The target is the PRC barrel domain of the ribosome maturation factor RimM from Lactobacillus johnsonii: EGSYYFKDILNCPVYDAETGEKLGVLENIETPGANDIWEIKPEKGKSFWIPNIESVVKKVDLANKRIEVTLLEGL
The starting binder is a nanobody, numbered sequentially along the chain shown: QVQLAESGGGLVQPGGSLRLSCSASGGYFYVLAMGWYRQAPGKQRELVASISSFYREKTNYADSVKGRFTISRDNVEKRVYLEMNNLKPEDTAVYYCNARFLETEYWGQGTQVTVSS

Computed backbone of the complex, before any changes:
């Protein structure tokens, strides 16, 4: 399940679902447990990671090469 | 599950420095919000410093430690550090590493810091 979906979404542009800002591209996926975690690589700056959960990953549109996420304020 | 282990506590004179380290295992390091809490005898546990996990890494500090303590994260070694400078007797406490992922909180067992002449 994971490897098929990973190939399809790697390098997709990732956007903030609320502002529309391009955050970067999906560079890597790790599966440490029940939740996948995704590495987002901005055009400038350090990569950051997000969990692949419904409250964070809002849309994955393969046809249009678009991933939309909501960044949660600090934990 | 995430497991946390602290190190670096000890006895130090006033004005001295210590560096606490917290290692995190169990695989979610990059998405953990992490921090340090402390508890002195007879007092409630209080936040000392925190560092966020997401887009724009953000740090927060208790007023009593601002300018003296620094929290940092090392994603290669999967550790969080608390650099404590200009230590005072009122900093004496057990220091606990804390991590949070979603609704789940994780705690280390604590490390004693004692600031005394």
């Amino acid at each position: 399940e994971g490897s098929y979906y990973f190939k399809d979404i790697l390098n997709c542009p990732v956007y903030d679902a609320e502002t529309g800002e391009k955050l970067g591209v999906l560079e890597n996926i790790e599966t440490p447990g029940a939740n996948d975690i995704w590495e987002i690589k901005p055009e400038k700056g350090k990569s950051f990671w997000i969990p692949n959960i419904e409250s964070v990953v809002k849309k994955v549109d393969l046809a249009n090469k678009r991933i939309e996420v909501t960044l949660l304020e600090g934990l | 599950q995430v497991q946390l282990a602290e190190s670096g506590g000890g006895l130090v004179q006033p004005g001295g420095s210590l560096r606490l380290s917290c290692s995190a295992s169990g695989g979610y390091f990059y998405v953990l919000a992490m921090g340090w809490y402390r508890q002195a005898p007879g007092k409630q546990r209080e936040l000392v410093a925190s560092i966020s996990s997401f887009y724009r890494e953000k740090t927060n500090y208790a007023d009593s430690v601002k300018g003296r303590f620094t929290i940092s994260r090392d994603n290669v070694e999967k550790r969080v550090y608390l650099e404590m400078n200009n230590l005072k007797p009122e900093d004496t406490a057990v220091y606990y590493c804390n991590a949070r992922f979603l609704e789940t909180e994780y705690w280390g067992q604590g490390t004693q810091v004692t600031v005394s002449s």
The structures and the outcomes described here were all computed; no affinity was measured.

The first variant carried a single substitution in CDR1, Y30->R. It would be expected to bind the target far more weakly than the starting design, which remained the baseline. In the baseline, Y30 packed against W49 of the target. With arginine there, the model gave no reliable placement of the binder. A likely reason is that a charged side chain suits the aromatic face of W49 less well than tyrosine does.

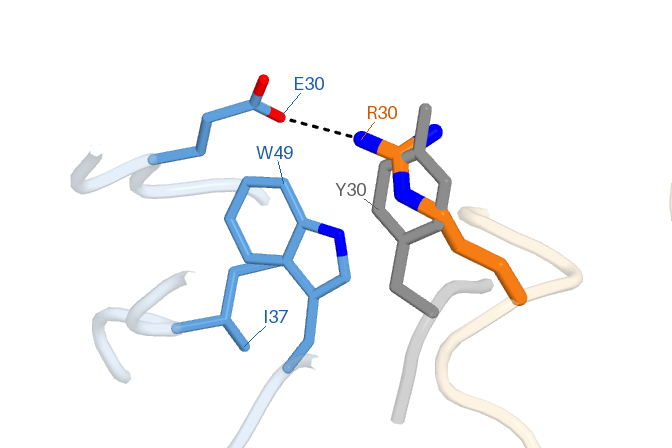
Close-up of Y30->R near target residues E30, I37 and W49, with the old side chain gray, the new one orange and the target blue. Throughout, dashed lines are the polar contacts of just the one model drawn; the discussion ignores those that don't recur across predictions.

The next variant combined V31->S/A33->K in CDR1 with Y55->N in CDR2. It was modelled to associate with the target far less readily than the baseline, which was kept. V31 had packed on the target's I37, W49 and I50, and Y55 on its F48 and L71, while A33 had made no steady contact. No trustworthy pose came out for the variant. Small or polar side chains probably cover these apolar target residues poorly, though the three substitutions cannot be separated.

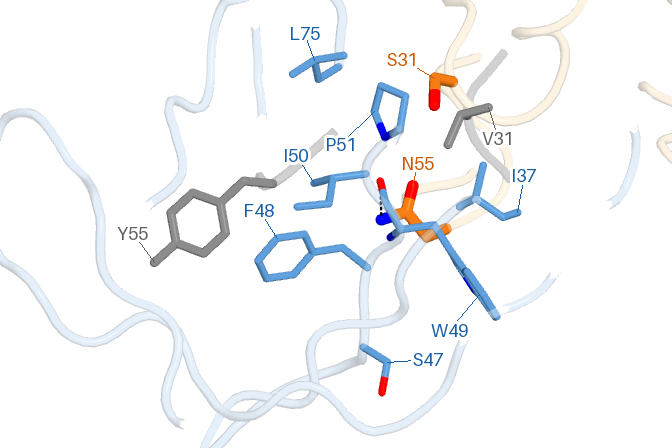
Close-up of V31->S/Y55->N, with target residues including I37, F48, W49 and I50.

Y28->F/Y30->S in CDR1 were then joined with F54->W in CDR2. The predicted effect was unfavorable for binding, and the baseline did not change. Y28 had packed on P32, N35 and I37 of the target and hydrogen-bonded through its side chain to the backbone of A34 and N35. Y30 had packed on W49, and F54 on I50 and L75. The variant's own contacts could not be modelled with confidence. Loss of the Y28 hydroxyl, and with it those hydrogen bonds, may have contributed, but the trial does not isolate it.

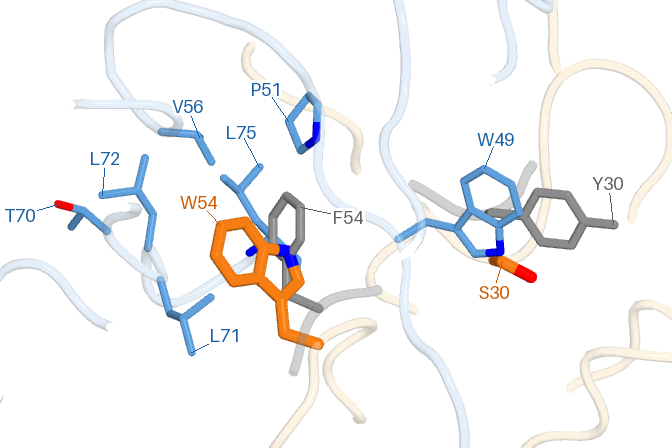
Close-up of F54->W/Y30->S, with target residues including W49, P51, L71 and L75.

Three neighboring CDR2 positions changed together in S52->T/S53->A/F54->G. Following these substitutions, the modelled complex showed improved binding, and the variant became the new baseline. T52 packed on the target's G74, where S52 had made only slight contact, and A53 lightly touched G74 and L75. G54 gave up the packing of F54 on I50 and L75, keeping only marginal contact with F48, W49 and L75. In CDR1, Y28 also came to pack on G33. The closer fit around G74 may have outweighed the lost aromatic ring, but no single substitution can be credited.

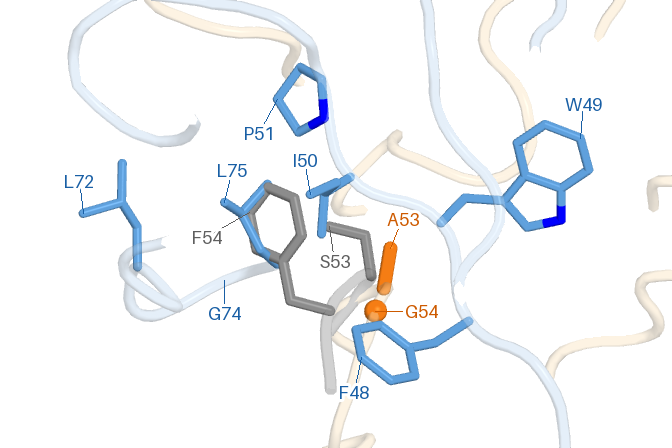
Close-up of F54->G/S53->A, with target residues including F48, W49, I50, G74 and L75.

The following variant carried G27->R/Y28->P in CDR1, Y55->L in CDR2 and F101->L in CDR3. It would be expected to bind far more weakly than the baseline, which stayed in place. Y28 had held P32, G33, N35 and I37 of the target, with hydrogen bonds to the backbone of A34 and N35; Y55 had packed on L23, F48 and L71, and F101 on P51. G27 had only grazed P32. The model could not settle on a pose. Proline cannot replace the tyrosine's hydrogen-bonding side chain, which is one plausible cause among four substitutions.

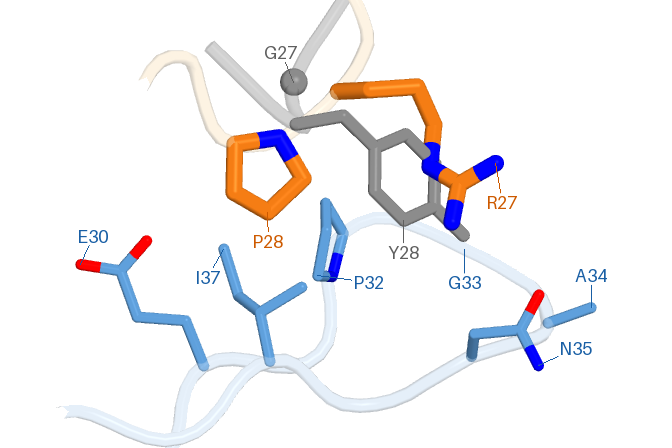
Close-up of Y28->P/G27->R laid onto the earlier design's pose, with target residues including P32, G33, A34, N35 and I37.

A33->R in CDR1, A53->G/Y55->F in CDR2 and E105->D in CDR3 were tried together. This variant was modelled to associate with the target about as readily as the baseline, and was not carried forward. F55 kept the packing on F48 and L71 but lost that on L23. R33 touched L75 lightly, where A33 had touched G74, and G53 lost the slight contacts of A53. Residue 105 had no steady contact before or after. The ring at position 55 probably preserved most of the local packing.

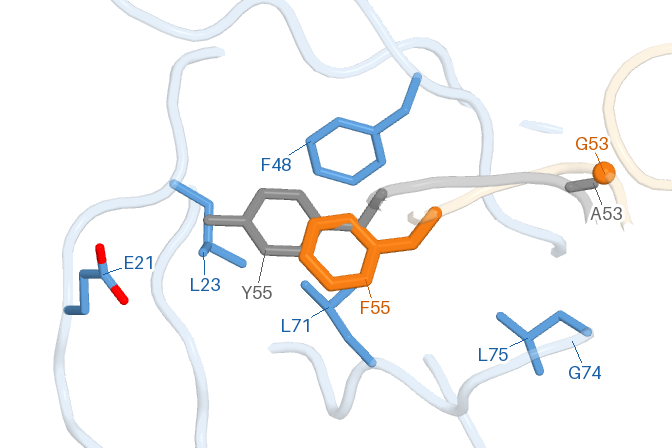
Close-up of Y55->F/A53->G, with target residues including E21, L23, F48, L71 and G74.

One substitution in each CDR made up the next variant: Y30->F, G54->L and L102->W. The predicted effect was strongly unfavorable for binding, so the baseline was retained. Y30 had packed on the target's W49, G54 had lightly touched F48, W49 and L75, and L102 had lightly touched N35 and I53. The variant had no dependable pose. Added bulk at positions 54 and 102 may have been hard to fit, though the trial cannot say which substitution mattered.

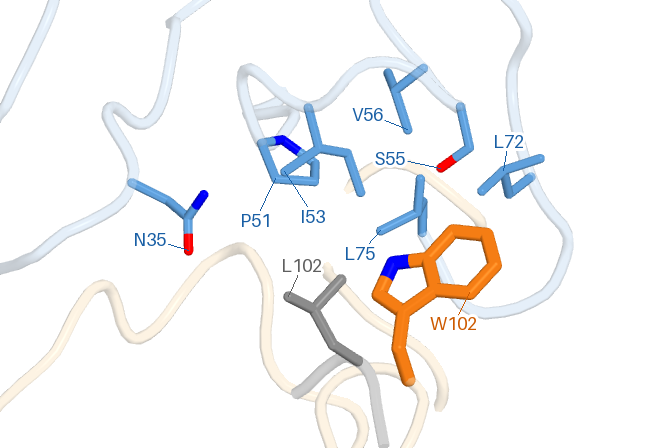
Close-up of L102->W laid onto the earlier design's pose, with target residues including N35, P51, I53 and L75.

T52->S/Y55->F in CDR2 were combined with E105->D in CDR3. Following these substitutions, the modelled complex showed impaired binding, and the baseline stood. S52 still packed on the target's G74, and F55 on F48 and L71, though without the earlier contact to L23. Residue 105 remained clear of the target. Since Y55->F/E105->D had also been present in the variant that matched the baseline, T52->S is a suspect, but the other substitutions differed too, and the contacts do not settle it.

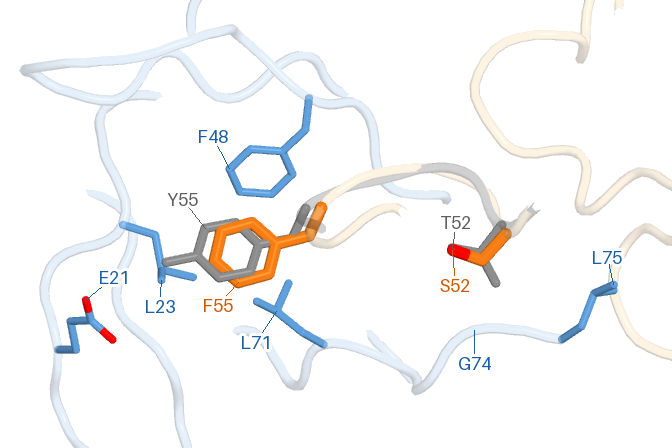
Close-up of Y55->F/T52->S, with target residues including E21, L23, F48, L71 and G74.

The next variant paired Y30->R/M34->L in CDR1 with Y55->R in CDR2. It would be expected to bind the target far more weakly than the baseline, which was kept. Y30 had packed on W49 and Y55 on L23, F48 and L71, while M34 had no steady contact. The new contacts could not be modelled reliably. Arginine beside W49 is a likely culprit, because Y30->R had been strongly unfavorable by itself in the starting design.

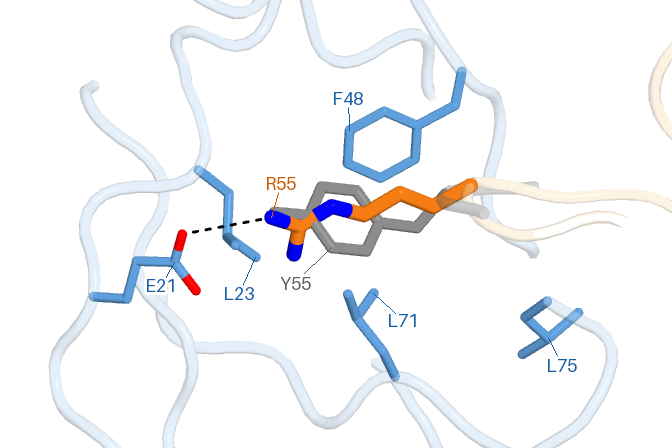
Close-up of Y55->R, with target residues E21, L23, F48, L71 and L75.

Y28->F, in CDR1, was tested alone. It was modelled to associate with the target less readily than the baseline, which did not change. F28 still packed on P32 and I37, but the contacts with G33 and N35 and the side-chain hydrogen bonds to the backbone of A34 and N35 were gone. Y30 gained packing on I37, and L102 on L75. Because phenylalanine differs from tyrosine only by the missing hydroxyl, the lost hydrogen bonds are the likeliest explanation.

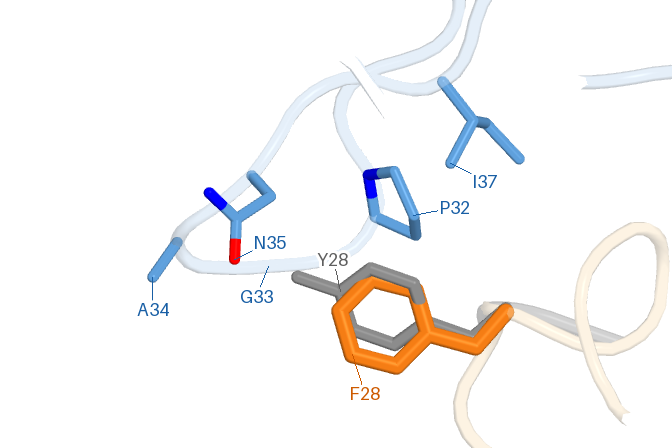
Close-up of Y28->F, with target residues P32, G33, A34, N35 and I37.

The same position then received tryptophan, as Y28->W. The predicted effect was strongly unfavorable for binding, and the baseline remained. W28 packed on the target's N35 and I37 but lost P32, G33 and the hydrogen bonds to the backbone of A34 and N35. Y30 gained packing on I37. The larger ring system probably did not fit the space that tyrosine had filled.

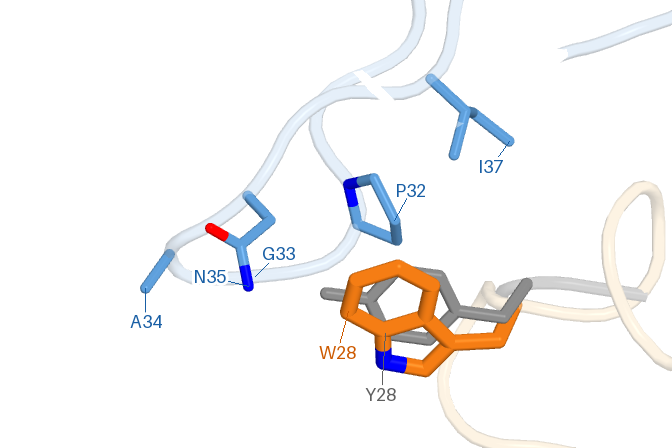
Close-up of Y28->W, with target residues P32, G33, A34, N35 and I37.

L102->R placed a charged side chain in CDR3. Following this substitution, the modelled complex showed impaired binding, and the baseline was kept. R102 hydrogen-bonded to the target's N35 and packed on I53, both of which L102 had only lightly touched. The backbone of A53 also gained a hydrogen bond to the backbone of G74, while Y55 lost its packing on L23. On balance, these contacts do not explain the decline.

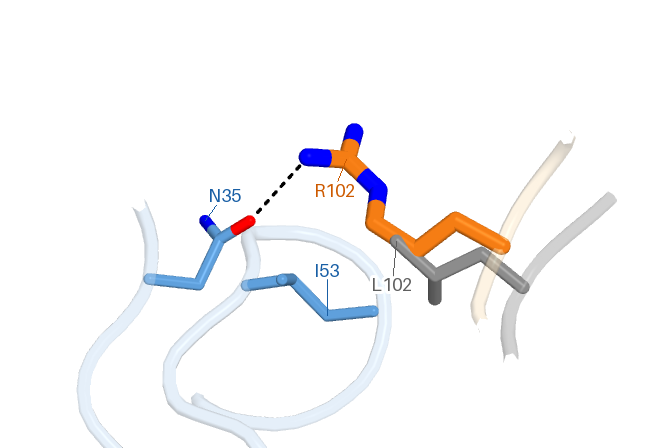
Close-up of L102->R, with target residues N35 and I53.

Y28->G removed the whole side chain at this CDR1 position. The variant would be expected to bind more weakly than the baseline, which stayed as it was. Only a slight contact with the target's P32 remained; the packing on G33, N35 and I37 and the hydrogen bonds to the backbone of A34 and N35 disappeared. Glycine has no side chain with which to make either kind of contact.

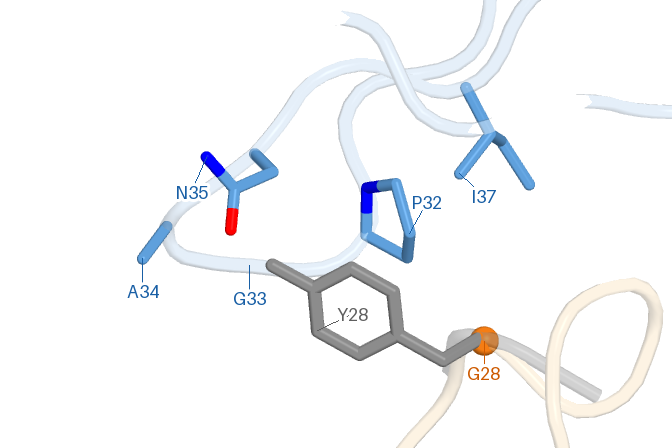
Close-up of Y28->G, with target residues P32, G33, A34, N35 and I37.

Y30->Q/M34->L in CDR1, Y55->R in CDR2 and T104->S in CDR3 were introduced together. The variant was modelled to associate with the target more readily than the baseline, and it replaced it. Q30 kept the packing on W49, added I37 and hydrogen-bonded to the target's E30. R55 still packed on F48 and L71, lost L23 and formed a salt bridge with E21. Positions 34 and 104 had no steady contact before or after. The new polar and charged pairings probably helped, but their shares cannot be separated.

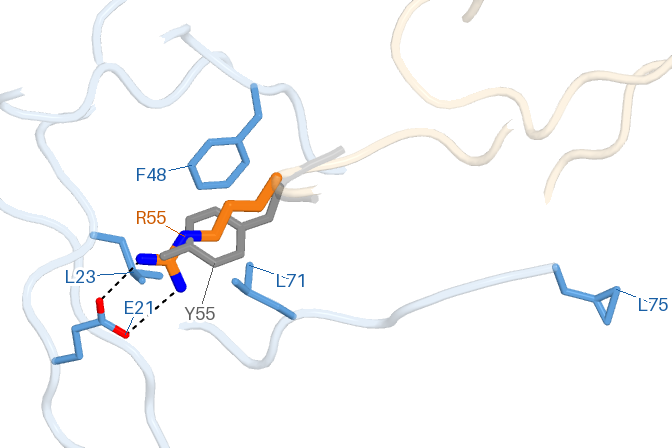
Close-up of Y55->R, with target residues E21, L23, F48, L71 and L75.

L32->S was a single substitution in CDR1. Its predicted effect was favorable for binding, and the variant became the new baseline. Neither L32 nor S32 had a steady contact with the target, and no other contact changed notably. The contacts therefore do not explain the gain.

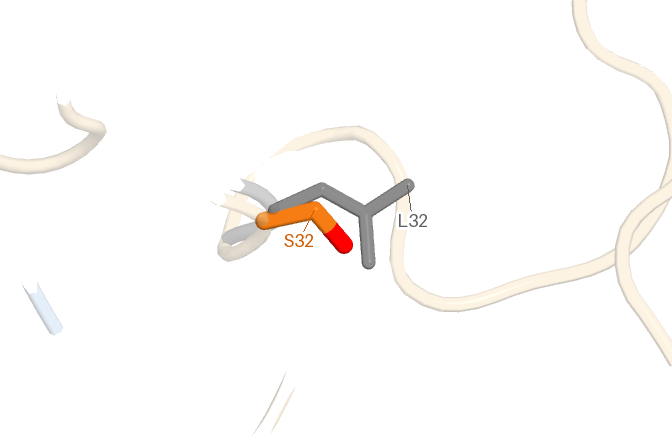
Close-up of L32->S, where no target residue lies close enough to be drawn.

The last variant carried T52->P in CDR2. Following this substitution, the modelled complex showed impaired binding, and the baseline was retained. P52 still packed on the target's G74, as T52 had, but the salt bridge between the binder's K58 and the target's E73 was lost. Losing that charge pairing is a plausible reason for the decline.

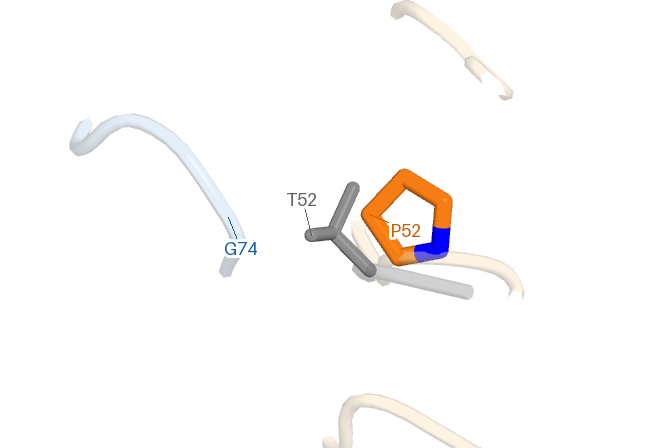
Close-up of T52->P, with target residue G74.

The best design overall was therefore the L32->S variant, predicted to bind far better than the starting design. It differs from the start by Y30->Q/L32->S/M34->L/S52->T/S53->A/F54->G/Y55->R/T104->S: QVQLAESGGGLVQPGGSLRLSCSASGGYFQVSALGWYRQAPGKQRELVASITAGRREKTNYADSVKGRFTISRDNVEKRVYLEMNNLKPEDTAVYYCNARFLESEYWGQGTQVTVSS

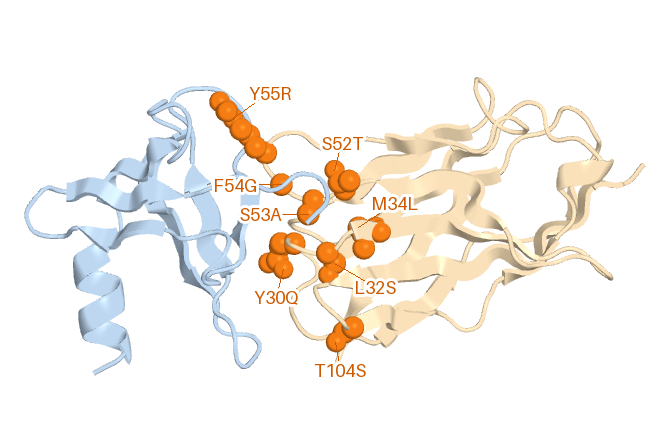
The whole final complex, with the target pale blue, the binder pale orange and the side chains that differ from the start shown as orange spheres.

For this target, the predictions favor a binder that keeps tyrosine at position 28. It combines packing on P32, G33, N35 and I37 with hydrogen bonds to the backbone of G33, A34 and N35, and phenylalanine, tryptophan and glycine each ranked lower when tried alone. Position 30 seems to want an uncharged side chain that can pack on W49 and I37; glutamine also reaches E30, whereas arginine was strongly disfavored. The case for glutamine rests on a combined variant. V31 supplies apolar packing on I37, W49, I50 and P51, and its only replacement, serine, came in a losing combination.

In CDR2, threonine at 52 is favored over proline, and K58 is worth preserving for its salt bridge with E73. Arginine at 55 can pair with E21 while packing on F48 and L71, but it appeared in both a losing and a winning combination, so its neighbors matter. Glycine at 54 came with a gain, while tryptophan and leucine there came with losses, none of them isolated. In CDR3, the predictions favor keeping F101 against P51, though its replacement was never tested alone, and leaving L102 in place rather than introducing arginine. Finally, serine at 32 is a reminder that a position without target contacts can still shift the prediction.